Side-chain replacements in a minibinder for a cupin domain protein

The target is an (S)-ureidoglycine aminohydrolase cupin domain-containing protein from Pseudomonadota, possibly a single domain of it.

Target sequence: MNRHWTNGIAAFSATLMCVALSPVAAHAQAEVIKPIKITKPEINGSIFQRKGAVHEKKDGNATTDVVTFTSKDGGYQTGLYQSGPLHEVTKDYPYNEFLYFISGGVTLTSTDGSVMIVHAGEGVTIPRGWSGTYDTKGYTKLYVTYNPDDVKK

Starting binder: SLLEEVEAAREEFRDSPRREPAERRLRRIEKEIRAGDFRQALFYARFFVRQFGAGFRLMRRLRDAV

Folding the sequences together gives this model.
């Protein structure tokens, strides 16, 4: 029901000596697909004040999640997330997530004991199925997620 | 109960074109609740809220249960 597109009726712009014909029409127009930007002020934290931001407490620390885009099939999302300090045991991560750390960072320890430290200005992908621990003194991240199980047929 | 909250979240999608993917996620949350792993259920519920913009009561109740 969200497809309200019709072709516009061309109007002739008058040059100096021409009469323009104005069409009399009421049309639903197809929505033009446009890019979605995250601005520098938003990345710097203003986005977390947006209506629709999800504010929560996680192990006693404030977190905020802002989804900036969800694909129509539901399988692809982008957003921003911030967290205070936490230590989290993670089992069977539910989707592929690319993270870019704007501030702070994280230490990821996999179940075999291997350790990866990710700093601000660095990116990391957590593949679906990953298990381990997620340790941080706080961060802000940009994320992209993909879950093939959410793609409708 | 927590299972009632899963059912309430399921009902939000009864007529949605996203009903099937939501159902798959809710079944996983339900499985963890039935296993008594409320921390894991909460982990998945937070992703459910992000992905679907729904299930906030379920997430909140799970948070209170851990």
């Amino acid at each position: 029901m969200n497809r309200h597109w019709t072709n516009g009726i061309a109007a002739f712009s008058a040059t100096l000596m021409c009469v323009a014909l104005s069409p009399v029409a009421a049309h639903a127009q197809a929505e033009v697909i446009k890019p979605i930007k995250i601005t520098k002020p938003e990345i710097n934290g203003s986005i977390f004040q947006r209506k629709g931001a999800v504010h929560e407490k996680k192990d006693g620390n404030a977190t905020t999640d802002v989804v900036t885009f969800t694909s129509k099939d539901g399988g692809y999302q982008t957003g921003l997330y911030q967290s205070g300090p936490l230590h989290e045991v993670t089992k069977d991560y539910p989707y592929n997530e690319f993270l870019y750390f704007i501030s702070g960072g994280v230490t990821l320890t996999s179940t075999d004991g291997s350790v990866m430290i990710v700093h601000a200005g660095e990116g990391v992908t957590i593949p679906r199925g990953w298990s381990g621990t997620y340790d941080t003194k706080g961060y802000t991240k940009l994320y992209v997620t993909y879950n093939p199980d959410d793609v409708k047929k | 109960s927590l299972l009632e909250e899963v059912e309430a979240a399921r009902e939000e999608f009864r007529d949605s074109p996203r009903r099937e993917p939501a159902e798959r996620r809710l079944r996983r949350i339900e499985k963890e609740i039935r296993a008594g792993d409320f921390r894991q259920a909460l982990f998945y519920a937070r992703f459910f809220v992000r992905q679907f913009g729904a299930g906030f009561r379920l997430m909140r109740r799970l948070r209170d249960a851990v």

All the structures and outcomes here are computed predictions, and none has been tested in an experiment.

What happens with Arg50Phe, in the binder's third helix? It is predicted to impair binding severely. In the starting design, our first parent, Arg50 forms salt bridges with the target's Asp65 and Glu97 and hydrogen bonds with its Tyr95 and Tyr143. The mutant cannot be placed reliably on the target, probably because a phenyl ring offers neither the charge nor the hydrogen bond donors for this polar site.

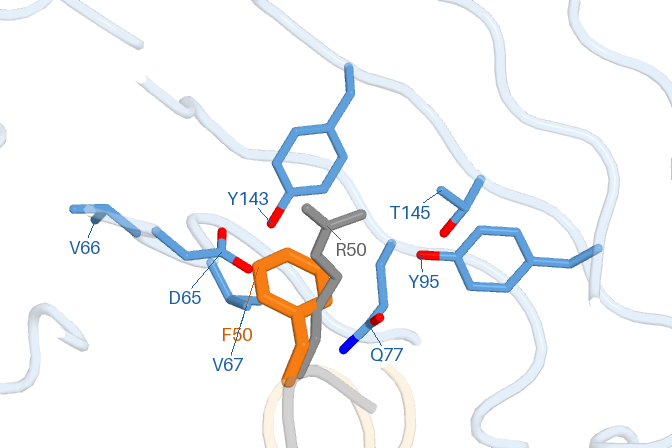
Arg50Phe laid onto the parent's pose, with the old side chain in gray, the new one in orange, and target residues including Asp65, Tyr95 and Tyr143 in blue. In every panel, a dashed line is a polar contact in that particular model; a bond that most other predictions lack is treated as absent in the text.

How does Gln51Lys, one position along, fare? This replacement is also predicted to impair binding greatly. Gln51 rests against target Tyr95 and hydrogen bonds to Asp150. Lysine makes a salt bridge with Asp150 and reaches the target's Gly74 backbone, but leaves Tyr95. Hydrogen bonds from binder Arg25 to target Asn147 and binder Arg50 to target Tyr95 also disappear, and these losses may outweigh the new charge pair.

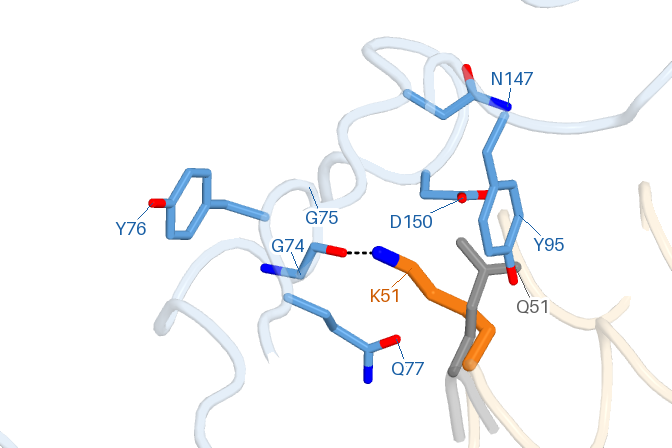
Gln51Lys with target residues including Gly74, Gln77, Tyr95 and Asp150.

What about Arg25Tyr + Gln40Asp, in the second and third helices? The pair is predicted to impair binding sharply. In the parent, Arg25 bonds to the target's Asn147 and Asp150, while Gln40 hydrogen bonds to its Lys91 backbone. Tyrosine removes a positive charge and aspartate a hydrogen bond donor. Either could matter, but the mutant has no dependable bound structure to inspect.

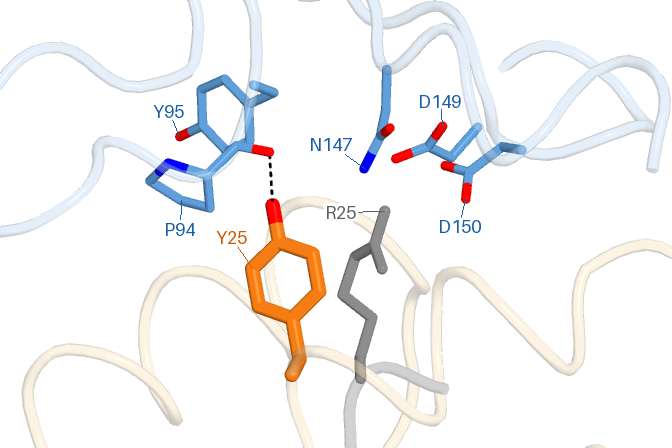
Arg25Tyr near the target's Pro94, Asn147 and Asp150.

Does Lys31Arg + Asp37Arg make a difference? It is predicted to impair binding, though less drastically. Binder position 31, in the second helix, has no lasting target contact with either side chain. Asp37, in a binder loop, only grazes target Lys91, and arginine there puts two positive charges close together. Repulsion is a plausible cause, although the replacements are not tested separately.

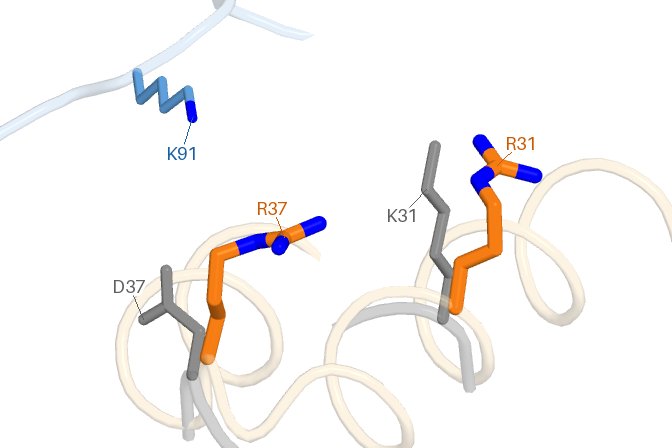
Lys31Arg + Asp37Arg with the target's Lys91.

What does Phe43Arg do in the third helix? It is predicted to impair binding heavily. Phe43 lies against the target's Glu88, Thr90, Tyr93 and Pro94, and with arginine no convincing complex emerges. The tyrosine and proline rings probably suit a flat, nonpolar partner better than a flexible, charged one, even with a glutamate nearby.

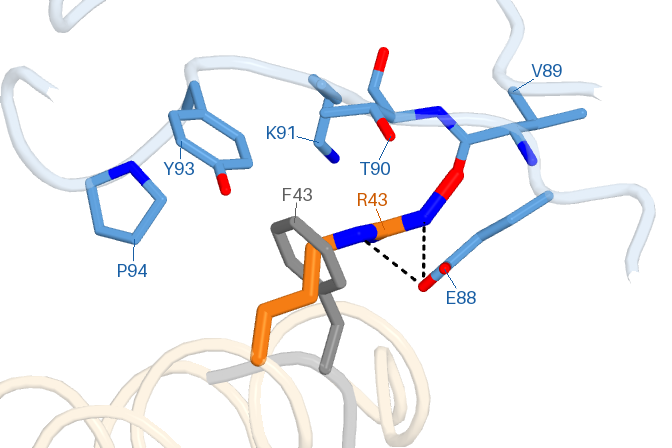
Phe43Arg among target residues Glu88, Thr90, Tyr93 and Pro94.

And Pro17Gln + Tyr44Asn? Together they are predicted to impair binding by a wide margin. Pro17 sits in a binder loop without a steady target contact, whereas Tyr44, in the third helix, touches target Pro94 and hydrogen bonds to the Asp92 backbone. The mutant's placement is uncertain. Asparagine may be too short to stand in for tyrosine, but losing proline could also loosen the loop.

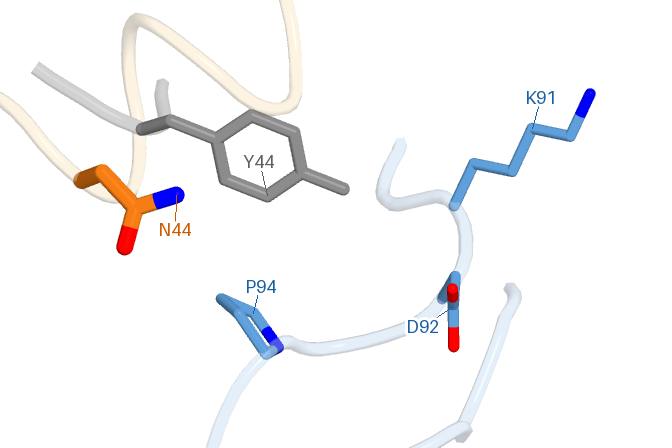
Tyr44Asn beside the target's Lys91, Asp92 and Pro94.

What comes of Arg24Glu + Tyr44Glu? These replacements are predicted to impair binding severely too. Arg24, in the second helix, hydrogen bonds to the backbone of target Asp149, as Tyr44 does to that of target Asp92. No reliable complex is found. Each glutamate would remove a donor and bring negative charge toward an aspartate, so either might be responsible.

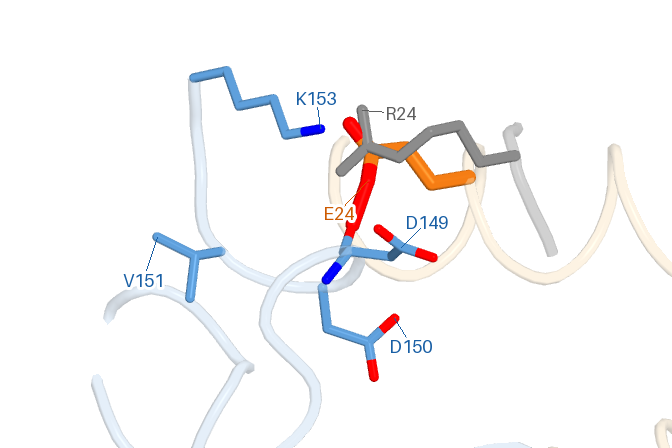
Arg24Glu with target residues Asp149, Asp150, Val151 and Lys153.

How does the binder respond to Gln51Arg + Arg63Ala? This combination is predicted to improve binding, and the mutant becomes the parent. Arg51 turns glutamine's hydrogen bond with target Asp150 into a salt bridge and reaches the Gly74 backbone. In the fourth helix, Arg63 only brushes the target's Glu56 and Lys57, while Ala63 hydrogen bonds through its backbone to target Lys58. Binder Arg46 gains a salt bridge with target Glu88, although binder Arg39 loses one with target Asp59. Lysine at 51 also pairs with Asp150, so that charge alone seems an insufficient explanation, and neither replacement can take sole credit.

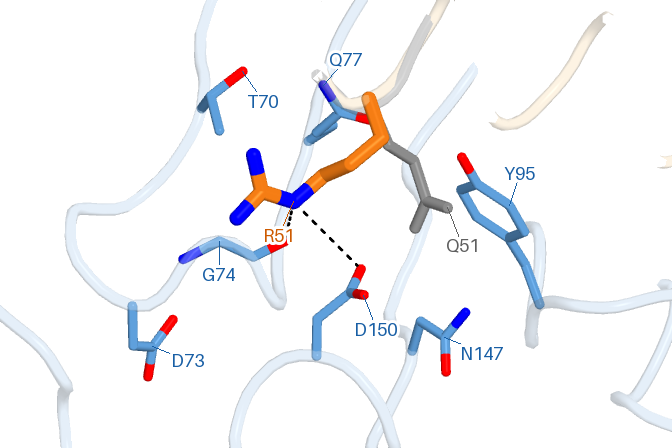
Gln51Arg with the target's Gly74, Gln77, Tyr95 and Asp150.

What is the effect of Arg28Val + Phe47Asp? It is predicted to impair binding greatly. In this parent, Arg28 in the second helix sits near the like-charged target Arg128, and Phe47 in the third covers the target's Tyr93, Pro94 and Tyr95. The mutant has no trustworthy binding position. Putting a carboxylate against those rings looks costly, though valine may contribute.

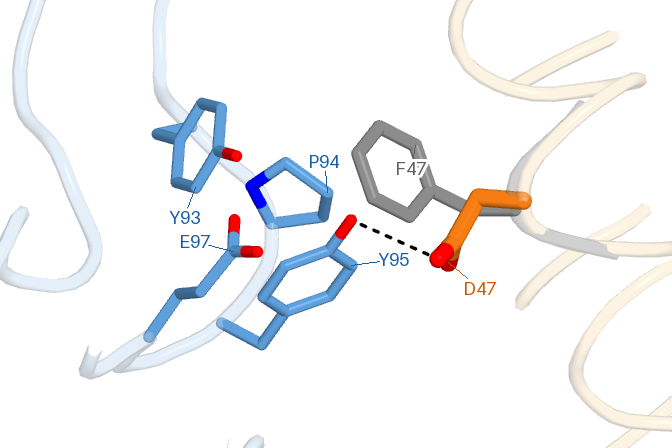
Phe47Asp facing target residues Tyr93, Pro94, Tyr95 and Glu97.

What about Val49Tyr, in the third helix? This single replacement is predicted to impair binding strongly. Both side chains touch target Val54, but in the mutant binder Phe56 loses its own contact with that valine, and binder Arg25 and Arg46 come near positive target residues. The larger ring may be nudging the binder out of position.

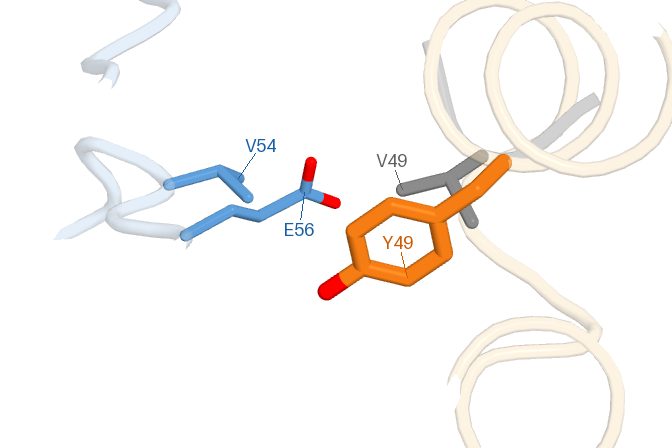
Val49Tyr next to the target's Val54 and Glu56.

Does Lys31Glu, in the second helix, change anything? Yes, it is predicted to improve binding, and it is carried into the next parent. Neither side chain keeps a target contact, so direct interactions do not explain the gain. Elsewhere, binder Arg25 engages target Pro94, binder Arg51 trades target Gly74 for Tyr95, and binder Arg28 is no longer close to target Arg128. One possibility is that a negative charge helps settle this arginine-rich helix.

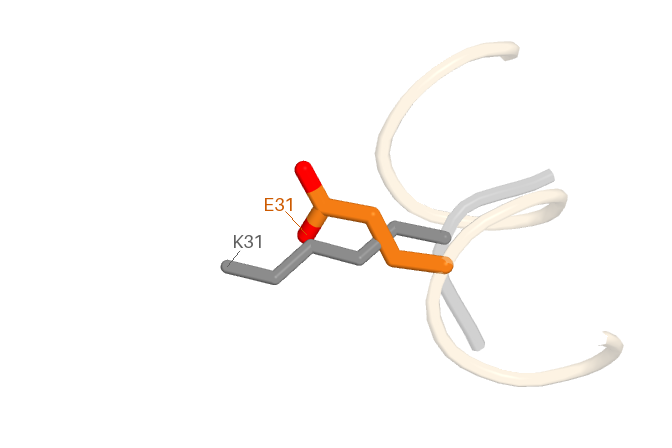
Lys31Glu, with no target residue near enough to be drawn.

How does Arg46Ile turn out? It is predicted to impair binding severely. From the third helix, Arg46 forms salt bridges with both Glu56 and Glu88 of the target, whereas the short, nonpolar isoleucine makes no lasting contact. Binder Arg50 also loses its hydrogen bond to target Tyr143. Position 46 appears to need both reach and positive charge.

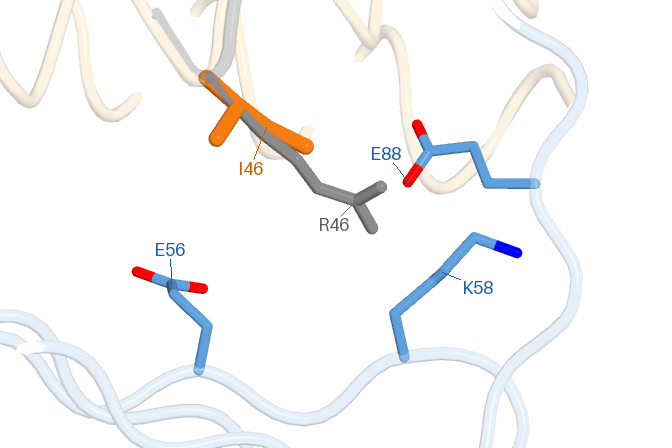
Arg46Ile with target residues Glu56, Lys58 and Glu88.

What follows from Glu32Gln + Gln40Ile? The two are predicted to impair binding by a large amount. Glu32, in the second helix, has a salt bridge with target Lys91, which neutral glutamine hardly touches. Ile40 leans on the target's Val89 and Lys91 but cannot reproduce Gln40's hydrogen bond to the backbone. Binder Tyr44 also lets go of target Asp92 and Pro94, suggesting that these neighboring contacts support one another.

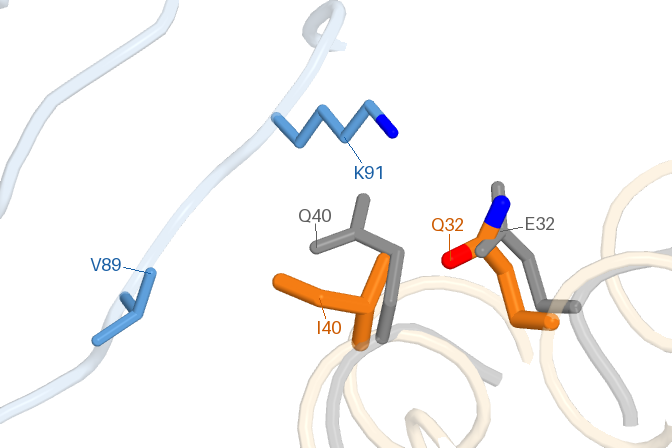
Glu32Gln + Gln40Ile beside the target's Val89 and Lys91.

And Arg28Tyr + Phe52Asn? This pair is predicted to impair binding sharply. In the current parent, Arg28 forms a salt bridge with target Asp92, while Phe52 in the third helix just skims target Asp150. The mutant cannot be positioned with confidence. The missing charge could explain this, as could the loss of a nonpolar ring that may support the binder's fold.

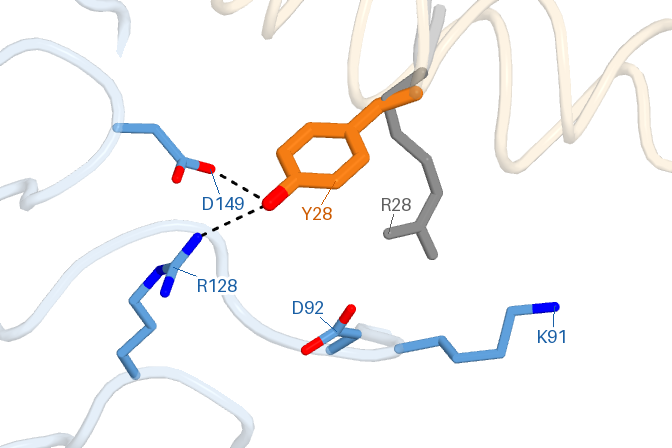
Arg28Tyr with target residues Lys91, Asp92, Arg128 and Asp149.

What does Arg51His + Met59Arg do? It is predicted to leave binding about the same. Histidine keeps Arg51's contacts with the target's Gln77 and Tyr95 but gives up the salt bridge to Asp150. In the fourth helix, Arg59 rests against target Glu56, which methionine scarcely reaches. The effects may cancel or both be small, and the parent is retained.

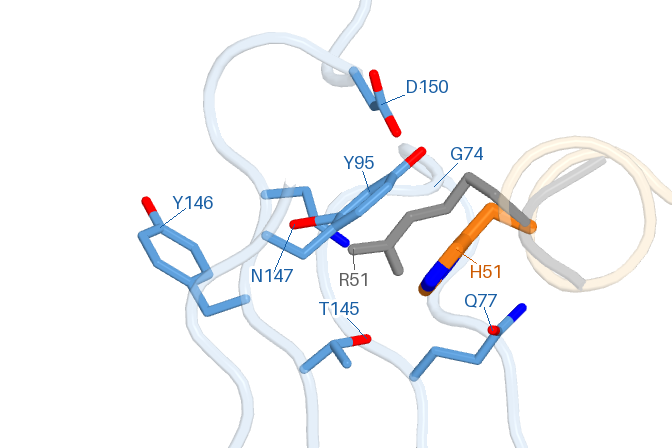
Arg51His among the target's Gln77, Tyr95, Thr145 and Asp150.

How about Met59Arg + Ala63Ser, both in the fourth helix? They are predicted to improve binding, and both are kept. Here Arg59 turns methionine's glancing contact with target Glu56 into close packing and a salt bridge. Ser63 retains alanine's backbone hydrogen bond to target Lys58, and binder Arg51 gains a hydrogen bond to the target's Gly75 backbone. The new charge pair is an appealing explanation, but neither replacement is tested alone.

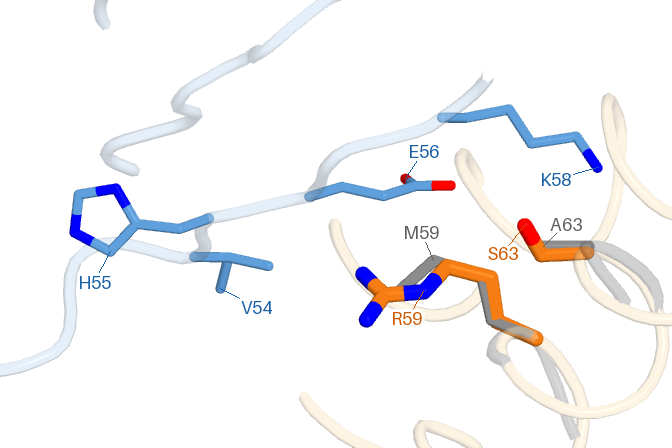
Met59Arg + Ala63Ser with target residues Val54, His55, Glu56 and Lys58.

This last mutant is the best design overall. It carries Lys31Glu + Gln51Arg + Met59Arg + Arg63Ser relative to the start, has a confidently modelled interface, and is predicted to bind far better.

Final binder: SLLEEVEAAREEFRDSPRREPAERRLRRIEEEIRAGDFRQALFYARFFVRRFGAGFRLRRRLSDAV

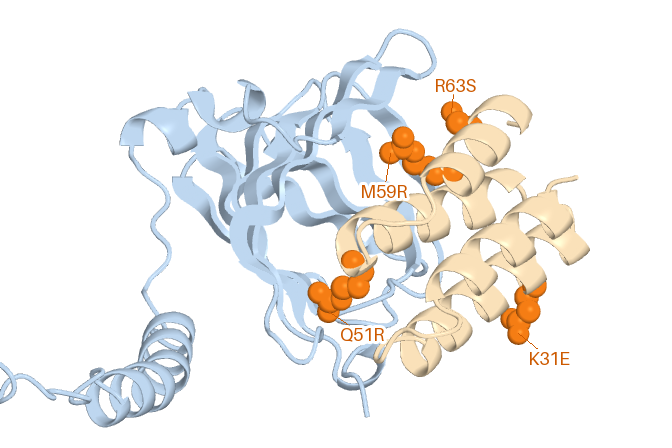
The whole final complex, with the target in pale blue, the binder in pale orange, and side chains that differ from the start as orange spheres.

For this target, the predictions favor a third helix with an aromatic center and long, positive side chains beside it. Binder Phe43 and Phe47 cover the target's surface around Tyr93 and Pro94, while binder Gln40 and Tyr44 hydrogen bond to the adjoining backbone. Binder Arg46 pairs with target Glu56 and Glu88, and binder Arg50 with target Asp65 and Glu97. The evidence is clearest for Phe43, Arg46 and Arg50, each replaced on its own.

Around that center, the favored design matches charges: binder Arg25 and Arg51 with target Asp150, binder Arg28 with target Asp92, binder Arg59 with target Glu56, and binder Glu32 and Asp37 with target Lys91. It also has a small residue at 63 and a glutamate at 31, off the interface. The predictions argue against charges in place of the central rings, nonpolar residues at 46 or 50, a bulky ring at 49, lysine at 51 and, more tentatively, a positive charge beside the target's Lys91.